Designing a minibinder against a universal stress protein

The binder covers a surface of the universal stress protein from Desulfopila sp. IMCC35006 made up of an exposed strand, the helices beside it and a loop near the start of the chain. The effect of every replacement is inferred from predicted structures, so both contacts and outcomes are computed rather than measured.

Target sequence: MIRRGIPMKNIQRIVVGIDFSDYSPKILEYASWVAENNSAEIVAVNVINQTRIEEVAADLNDEHFTSEVVQKFIQDETQKRQQQLTELLPQWVSAEVSFRTVVKNGIPYEQILQVVDDEKADILVISSRGRTNFQDYMFGTTAEKIFRHSPISVLSCNLL

Starting binder, 63 residues: DEDDKDSYYRARIFLNPEKKTFTVEIIRYNADGERLKIEKTEESDDLNELYKFVQEFRKEVGQ

The predicted pose of the binder on its target:
């Protein structure tokens, strides 16, 4: 059916979910290959998990003003993760592929899907399975929630 | 076929790195988010063909 004369969009924008796990380099490699074949742009997204933010807030609740300290944590963590993405992507994304980086905070699957909507992404790339990172539980249960809720096709890499 | 008005479809694509092929599964869910069945499966070495396959399916079902 896809070969009929119905107007179709090509893949022009790819969102890639990055949790800095051992799977992130290979996911970027596959996303780069897809982007290169389509002259598409990559948007790499990382999410500062709401659970981590809540842990910081809980540690401060009885002894310190929490709002300003939590906000500084988010700002510092955002800057750190932005730098990590900027260092990681050129190692695995072809020089011919344009990319951008985004750091969000909140519930991972919700924030990833928000970026998909904001960027008008054509496809979302994530790891399908893997060991849960102690600091971030991004892939595993996050992948299941993405599969349930994503309005666009999800490329999940079956690695390892 | 289940004609649940509130059911919905999701597409996931798997990469087989040994074969360098992709497989799409279009999965039907009920309104409670329970997986009902794999509605369609297609394989290709061209991701764009599978992307378009999903677009056509969504158009056919009004989603």

The binder's first strand pairs with the target's strand at Val154 and Ser156, while its helix lies against the target's Met8, Ile11 and Asp122. Each design replaces binder residues in the parent, meaning the best design so far.

Should Ile13Tyr + Lys52Leu go into the next round? No; it is predicted to undermine binding. Ile13, in the first strand, makes backbone hydrogen bonds to the target's Val154 and Ser156 and rests against Leu155. Lys52, in the helix, touches the target's Met8. The variant cannot be placed reliably. Tyrosine may be too bulky beside the paired strands, but either replacement could be responsible.

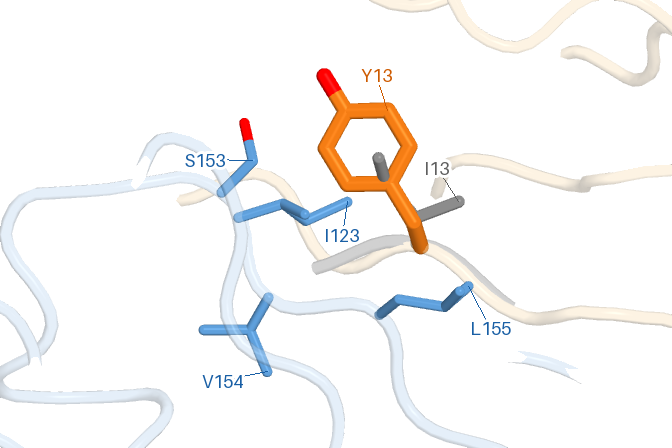
Ile13Tyr near the target's Val154 and Leu155, with the old side chain gray, the new one orange and target residues blue. Here and below, any dashes link polar atoms that lie close in one sampled model; some don't hold up in repeat predictions, and the text doesn't count them.

What does Ile13Lys + Lys52Val do to binding? Predicted binding is reduced, and no dependable complex emerges. Lysine brings a charge to the greasy contact with the target's Leu155, while valine is short and a poor helix former. Both are plausible costs, and the parent stays.

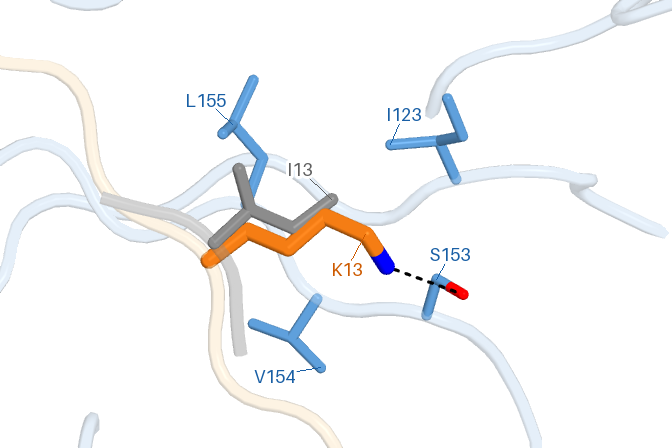
Ile13Lys beside the target's Ile123, Val154 and Leu155.

Does Ile13Val + Leu15Asn improve the fit to the target? No, modelled binding worsens and the binder's position becomes uncertain. Valine suits a strand but offers the target's Leu155 less surface. Farther along that strand, polar asparagine replaces a leucine lying against the target's Tyr30. Thinning this hydrophobic face may explain the loss.

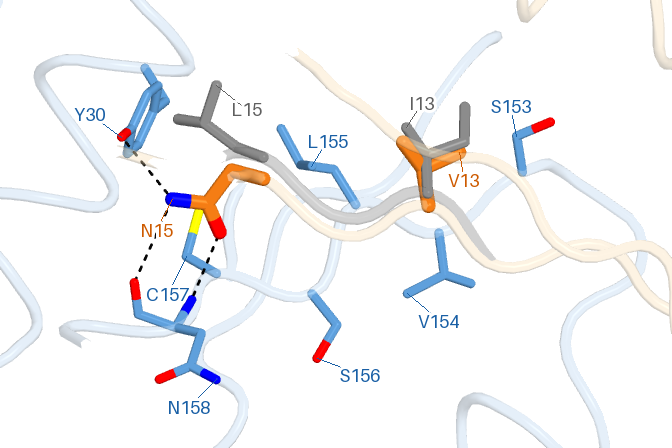
Ile13Val + Leu15Asn with the target's Tyr30, Leu155 and Ser156.

Is Leu15Phe worth taking forward? It is optional; predicted binding seems unaffected, and the parent is kept. Phenylalanine preserves a hydrophobic partner for the target's Tyr30. The variant's placement is unreliable, however, so there is no evidence that the two rings stack.

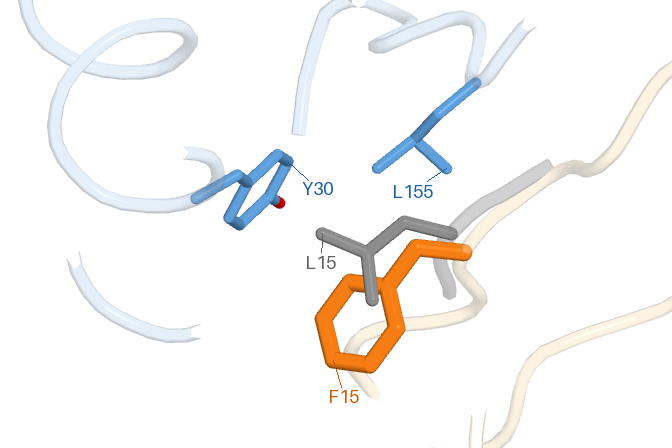
Leu15Phe near the target's Tyr30 and Leu155.

What is the binding consequence of Phe14Tyr? Computed binding is essentially unaltered. Phe14, in the first strand, only grazes the target's Ser156, and tyrosine brushes Leu155, Ser156 and Asn158. The added hydroxyl seems to find no firm partner, and the replacement is not adopted.

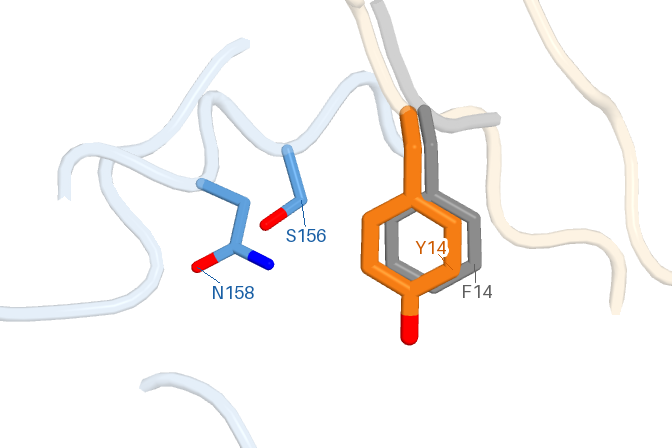
Phe14Tyr beside the target's Ser156 and Asn158.

Does Gln55Arg + Glu56Arg improve complementarity? No, binding is expected to worsen. In the parent's helix, Gln55 leans on the target's Met8 and Glu56 skims it. The variant has no trustworthy placement. Two new positive charges may be unwelcome near a target loop that carries Lys9, and the pair is dropped.

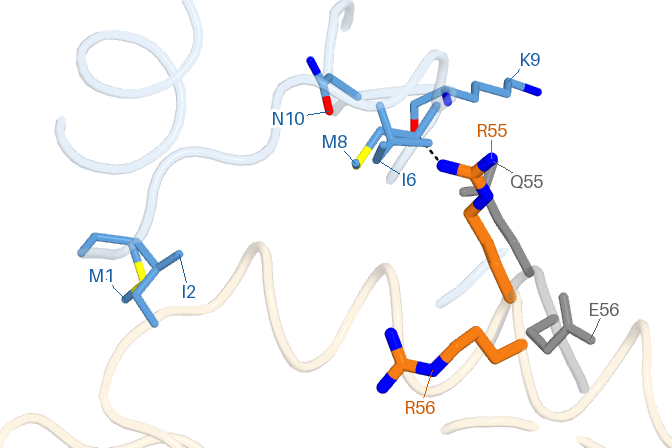
Gln55Arg + Glu56Arg by the target's Ile6, Met8 and Lys9.

Should Leu15Arg + Tyr29Thr go into affinity maturation? No; it appears to weaken predicted binding. Arginine puts a charge where leucine meets the target's Tyr30. In the second strand, threonine removes the ring that lies against the target's Arg148. Either could matter, and the resulting complex is too uncertain to tell.

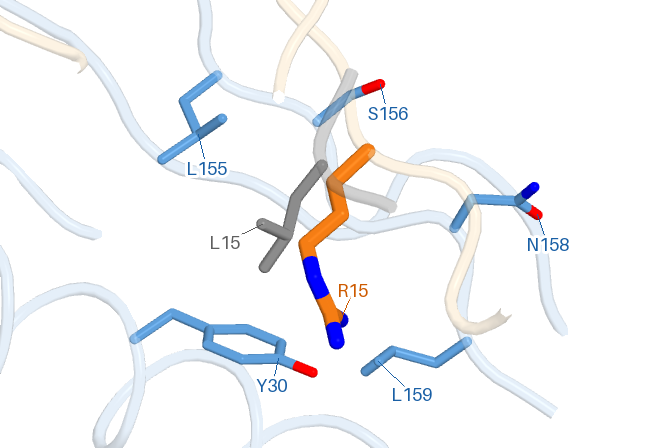
Leu15Arg, laid onto the parent's pose, near the target's Tyr30 and Leu155.

How does Arg58Phe affect binding? Predicted binding is greatly enhanced, and this design becomes the parent. Arg58, in the helix, donates a hydrogen bond to the backbone of the target's Pro151 and touches Ile152. Phenylalanine gives up both contacts and merely brushes Pro151, so the contacts do not explain the gain. An uncharged ring may suit this nonpolar spot or help the binder's own packing.

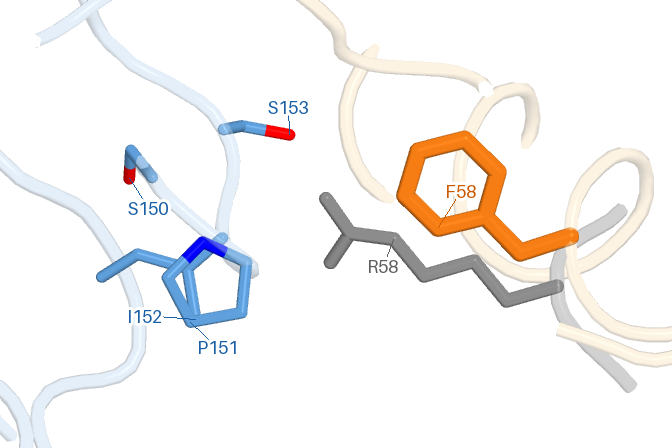
Arg58Phe next to the target's Pro151 and Ile152.

Does Ala11Val + Leu15Val make a better interface? No, modelled binding worsens sharply, with no convincing placement. Ala11 pairs its backbone with the target's Val154, and a branched side chain might crowd that close approach. Valine at 15 has less reach toward the target's Tyr30. Neither is tested alone or kept.

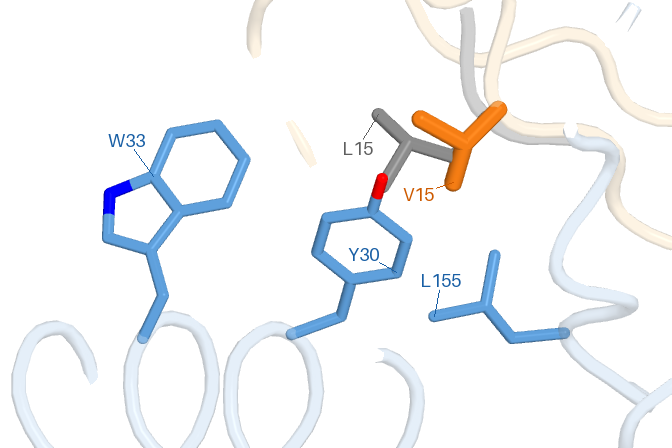
Leu15Val, laid onto the parent's pose, with the target's Tyr30, Trp33 and Leu155.

Should Arg35Ile be carried forward? No; it is predicted to undermine binding severely. Arg35 sits in a binder loop with no consistent target contact, yet the variant loses a reliable placement. The contacts offer no explanation, though a branched hydrophobic residue might disturb the loop's shape.

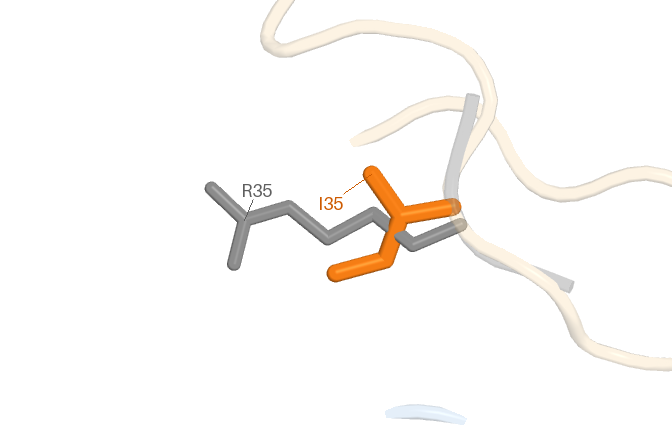
Arg35Ile, laid onto the parent's pose, with no target residue close enough to draw.

What follows from Arg10Met + Asn48Gln? Computed binding is greatly reduced, and the parent stands. Arg10, in the first strand, lies along the target's Phe147 to Ser150 and hydrogen-bonds to the backbone of Arg148 and Ser150, which methionine's side chain cannot do. In the helix, glutamine lengthens a residue that hydrogen-bonds to the target's Asn38. The new complex is uncertain, and the two effects cannot be separated.

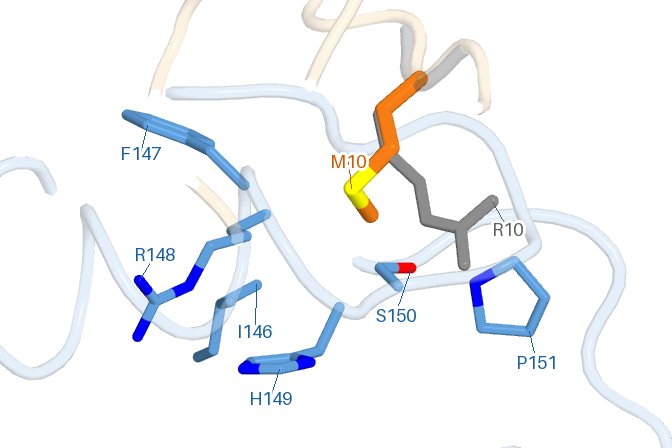
Arg10Met, laid onto the parent's pose, beside the target's Phe147, Arg148, His149 and Ser150.

Does Tyr29Ser + Glu56Ile improve the match with the target? No, predicted binding falls steeply and the binder has no clear placement. Serine removes the broad ring that meets the target's Arg148, while isoleucine changes a residue that hardly reaches Met8. The lost ring is the likelier cause, though that is unproven. Both are left behind.

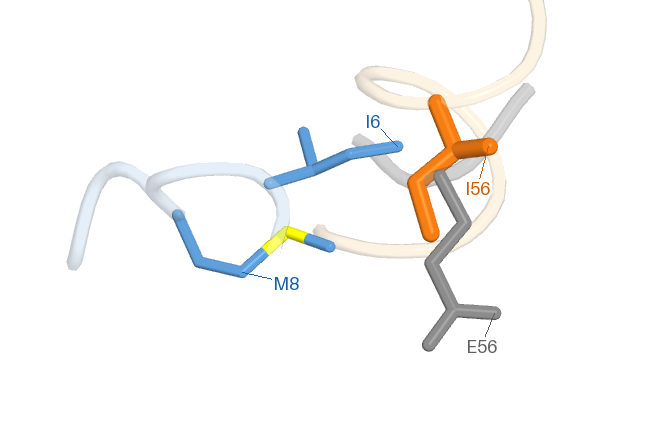
Glu56Ile near the target's Ile6 and Met8.

Should Pro17Leu + Tyr29Arg enter the next round? No; it is expected to damage binding badly, and the complex cannot be modelled with confidence. Pro17 skims the target's Tyr30 and may stiffen its own loop. Arginine at 29 would face the like charge of the target's Arg148. Threonine, serine and arginine all accompany losses here, suggesting that the ring matters, although each comes with a second replacement.

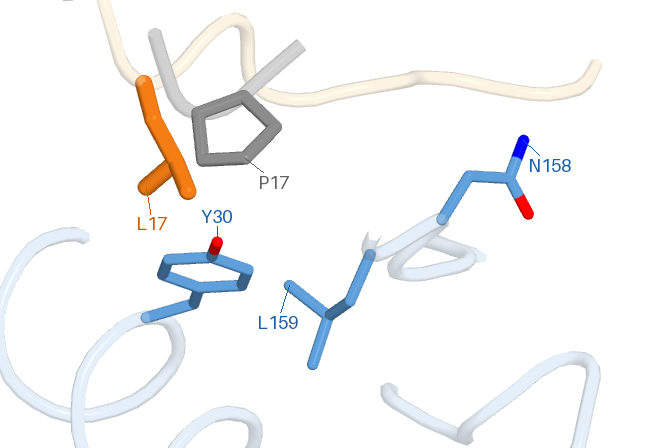
Pro17Leu near the target's Tyr30, Asn158 and Leu159.

What does Arg12Ile + Tyr51His mean for binding? Predicted binding is enhanced, and both replacements join the parent. Isoleucine keeps the first strand's contact with the target's Phe147, using a hydrophobic side chain suited to strands. In the helix, the smaller histidine touches the target's Asn10, Ile11 and Asp122, as tyrosine does. The binder's Ala11 and Ile13 gain contact with the target's Ser153, suggesting a snugger fit that cannot be credited to either replacement alone.

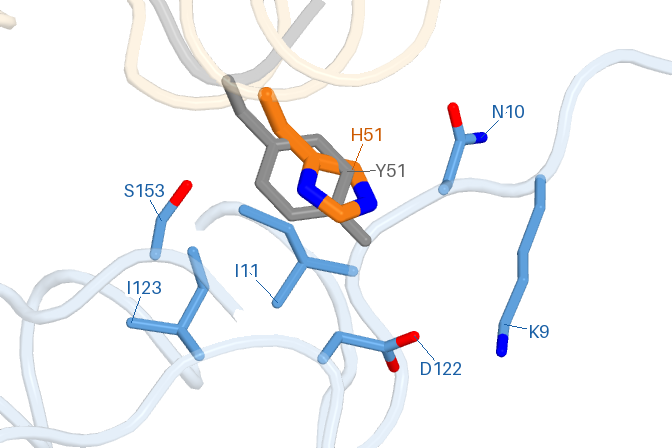
Tyr51His among the target's Asn10, Ile11 and Asp122.

Does Asn48Gln + Lys52Asn improve complementarity? Yes, modelled binding improves, and this design becomes the parent. Position 48 trades its hydrogen bond to the target's Asn38 for one to the backbone of Ile11, and now nestles against Asn10 and Ile11. Asn52, like the lysine, only grazes the target's loop around Met8. Elsewhere, the binder's Gln55 bonds to the backbone of the target's Lys9, Glu56 meets Met8 and Leu15 reaches Trp33.

The credit belongs to the pair. Since Gln48 is compatible with a gain here, Arg10Met looks the likelier cause of the earlier loss.

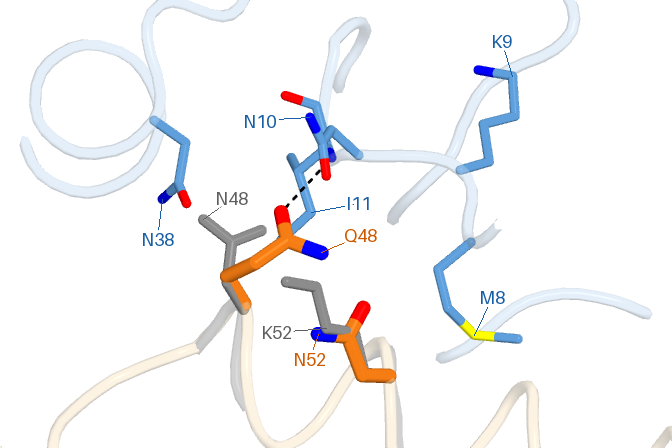
Asn48Gln + Lys52Asn with the target's Met8, Asn10, Ile11 and Asn38.

Should Arg10Glu go into affinity maturation? No; on its own it sharply undermines predicted binding and leaves no dependable placement. Arg10 bonds to the backbone of the target's Arg148 and Ser150, at the end of a helix, where exposed carbonyls favor a positive donor. Neither glutamate nor methionine can supply one, which plausibly explains both results.

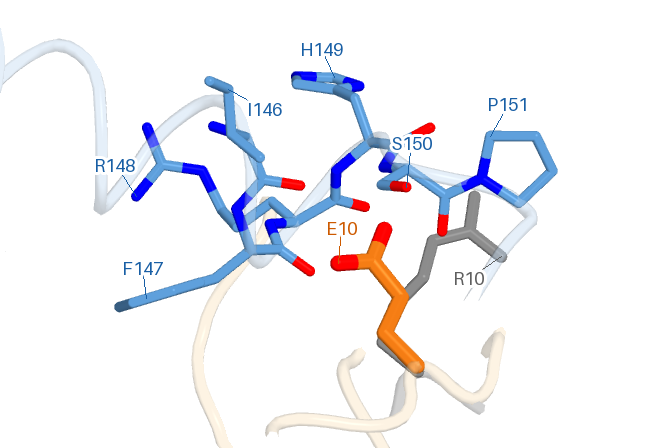
Arg10Glu, laid onto the parent's pose, beside the target's Arg148, His149 and Ser150.

What is the binding consequence of Asp45Ser? Computed binding is reduced, so Asp45 stays. Neither residue makes lasting target contact from this loop. The binder's Gly33 gains a backbone hydrogen bond to the target's Arg148, but Leu15 loses touch with Trp33. The effect appears indirect, perhaps a small shift in how the binder sits.

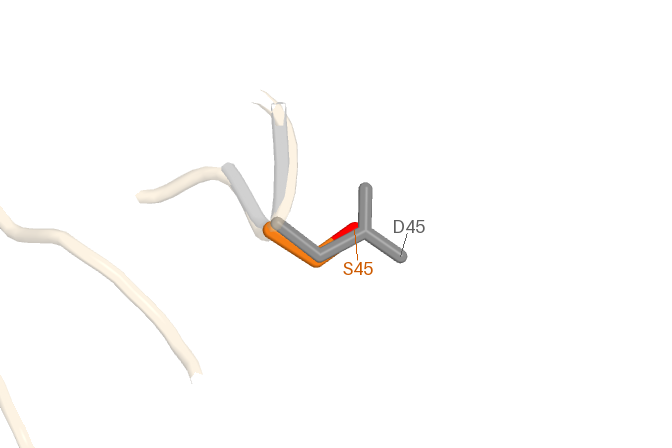
Asp45Ser, with no target residue near enough to show.

The best design overall carries Arg12Ile + Asn48Gln + Tyr51His + Lys52Asn + Arg58Phe. It is predicted to bind far better than the starting design, with a confidently modelled interface.

Final sequence: DEDDKDSYYRAIIFLNPEKKTFTVEIIRYNADGERLKIEKTEESDDLQELHNFVQEFFKEVGQ

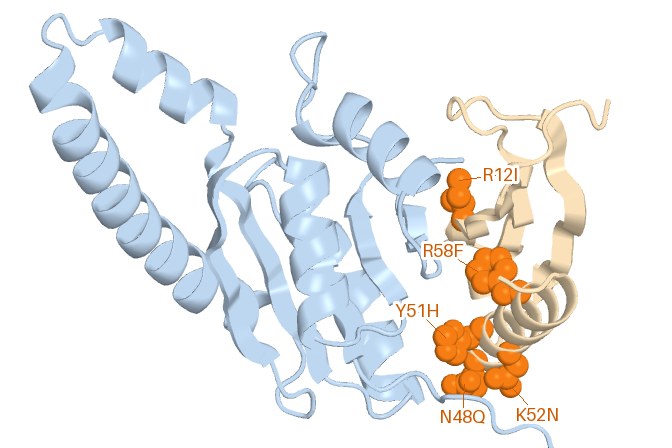
The final complex, with the target pale blue, the binder pale orange and the replaced side chains as orange spheres.

The predictions favor a binder strand that pairs with the target's Val154 and Ser156 through Ala11 and Ile13. Around it, they favor hydrophobic side chains: the binder's Ile12 against Phe147, Ile13 against Leu155, Leu15 against Tyr30 and Trp33, and Phe22 against Trp33, Val34 and Leu155. The clearest polar preference is for the binder's Arg10, bonding to the target's backbone at Arg148 and Ser150, with Tyr29 apparently useful against Arg148 itself.

Along the binder's helix, the models favor Leu47 against the target's Ile11 and Val34, and the polar Gln48, His51 and Gln55 bonding to the target's backbone at Ile11 and Lys9. Phenylalanine is strongly preferred to arginine at 58, despite making little contact.

The predictions argue against removing the donor at binder position 10 and, less firmly because those replacements come in pairs, against smaller or charged residues at 13, 15 and 29, or arginines at 55 and 56. They also favor keeping the binder's Arg35 and Asp45, which seem to matter without steadily touching the target.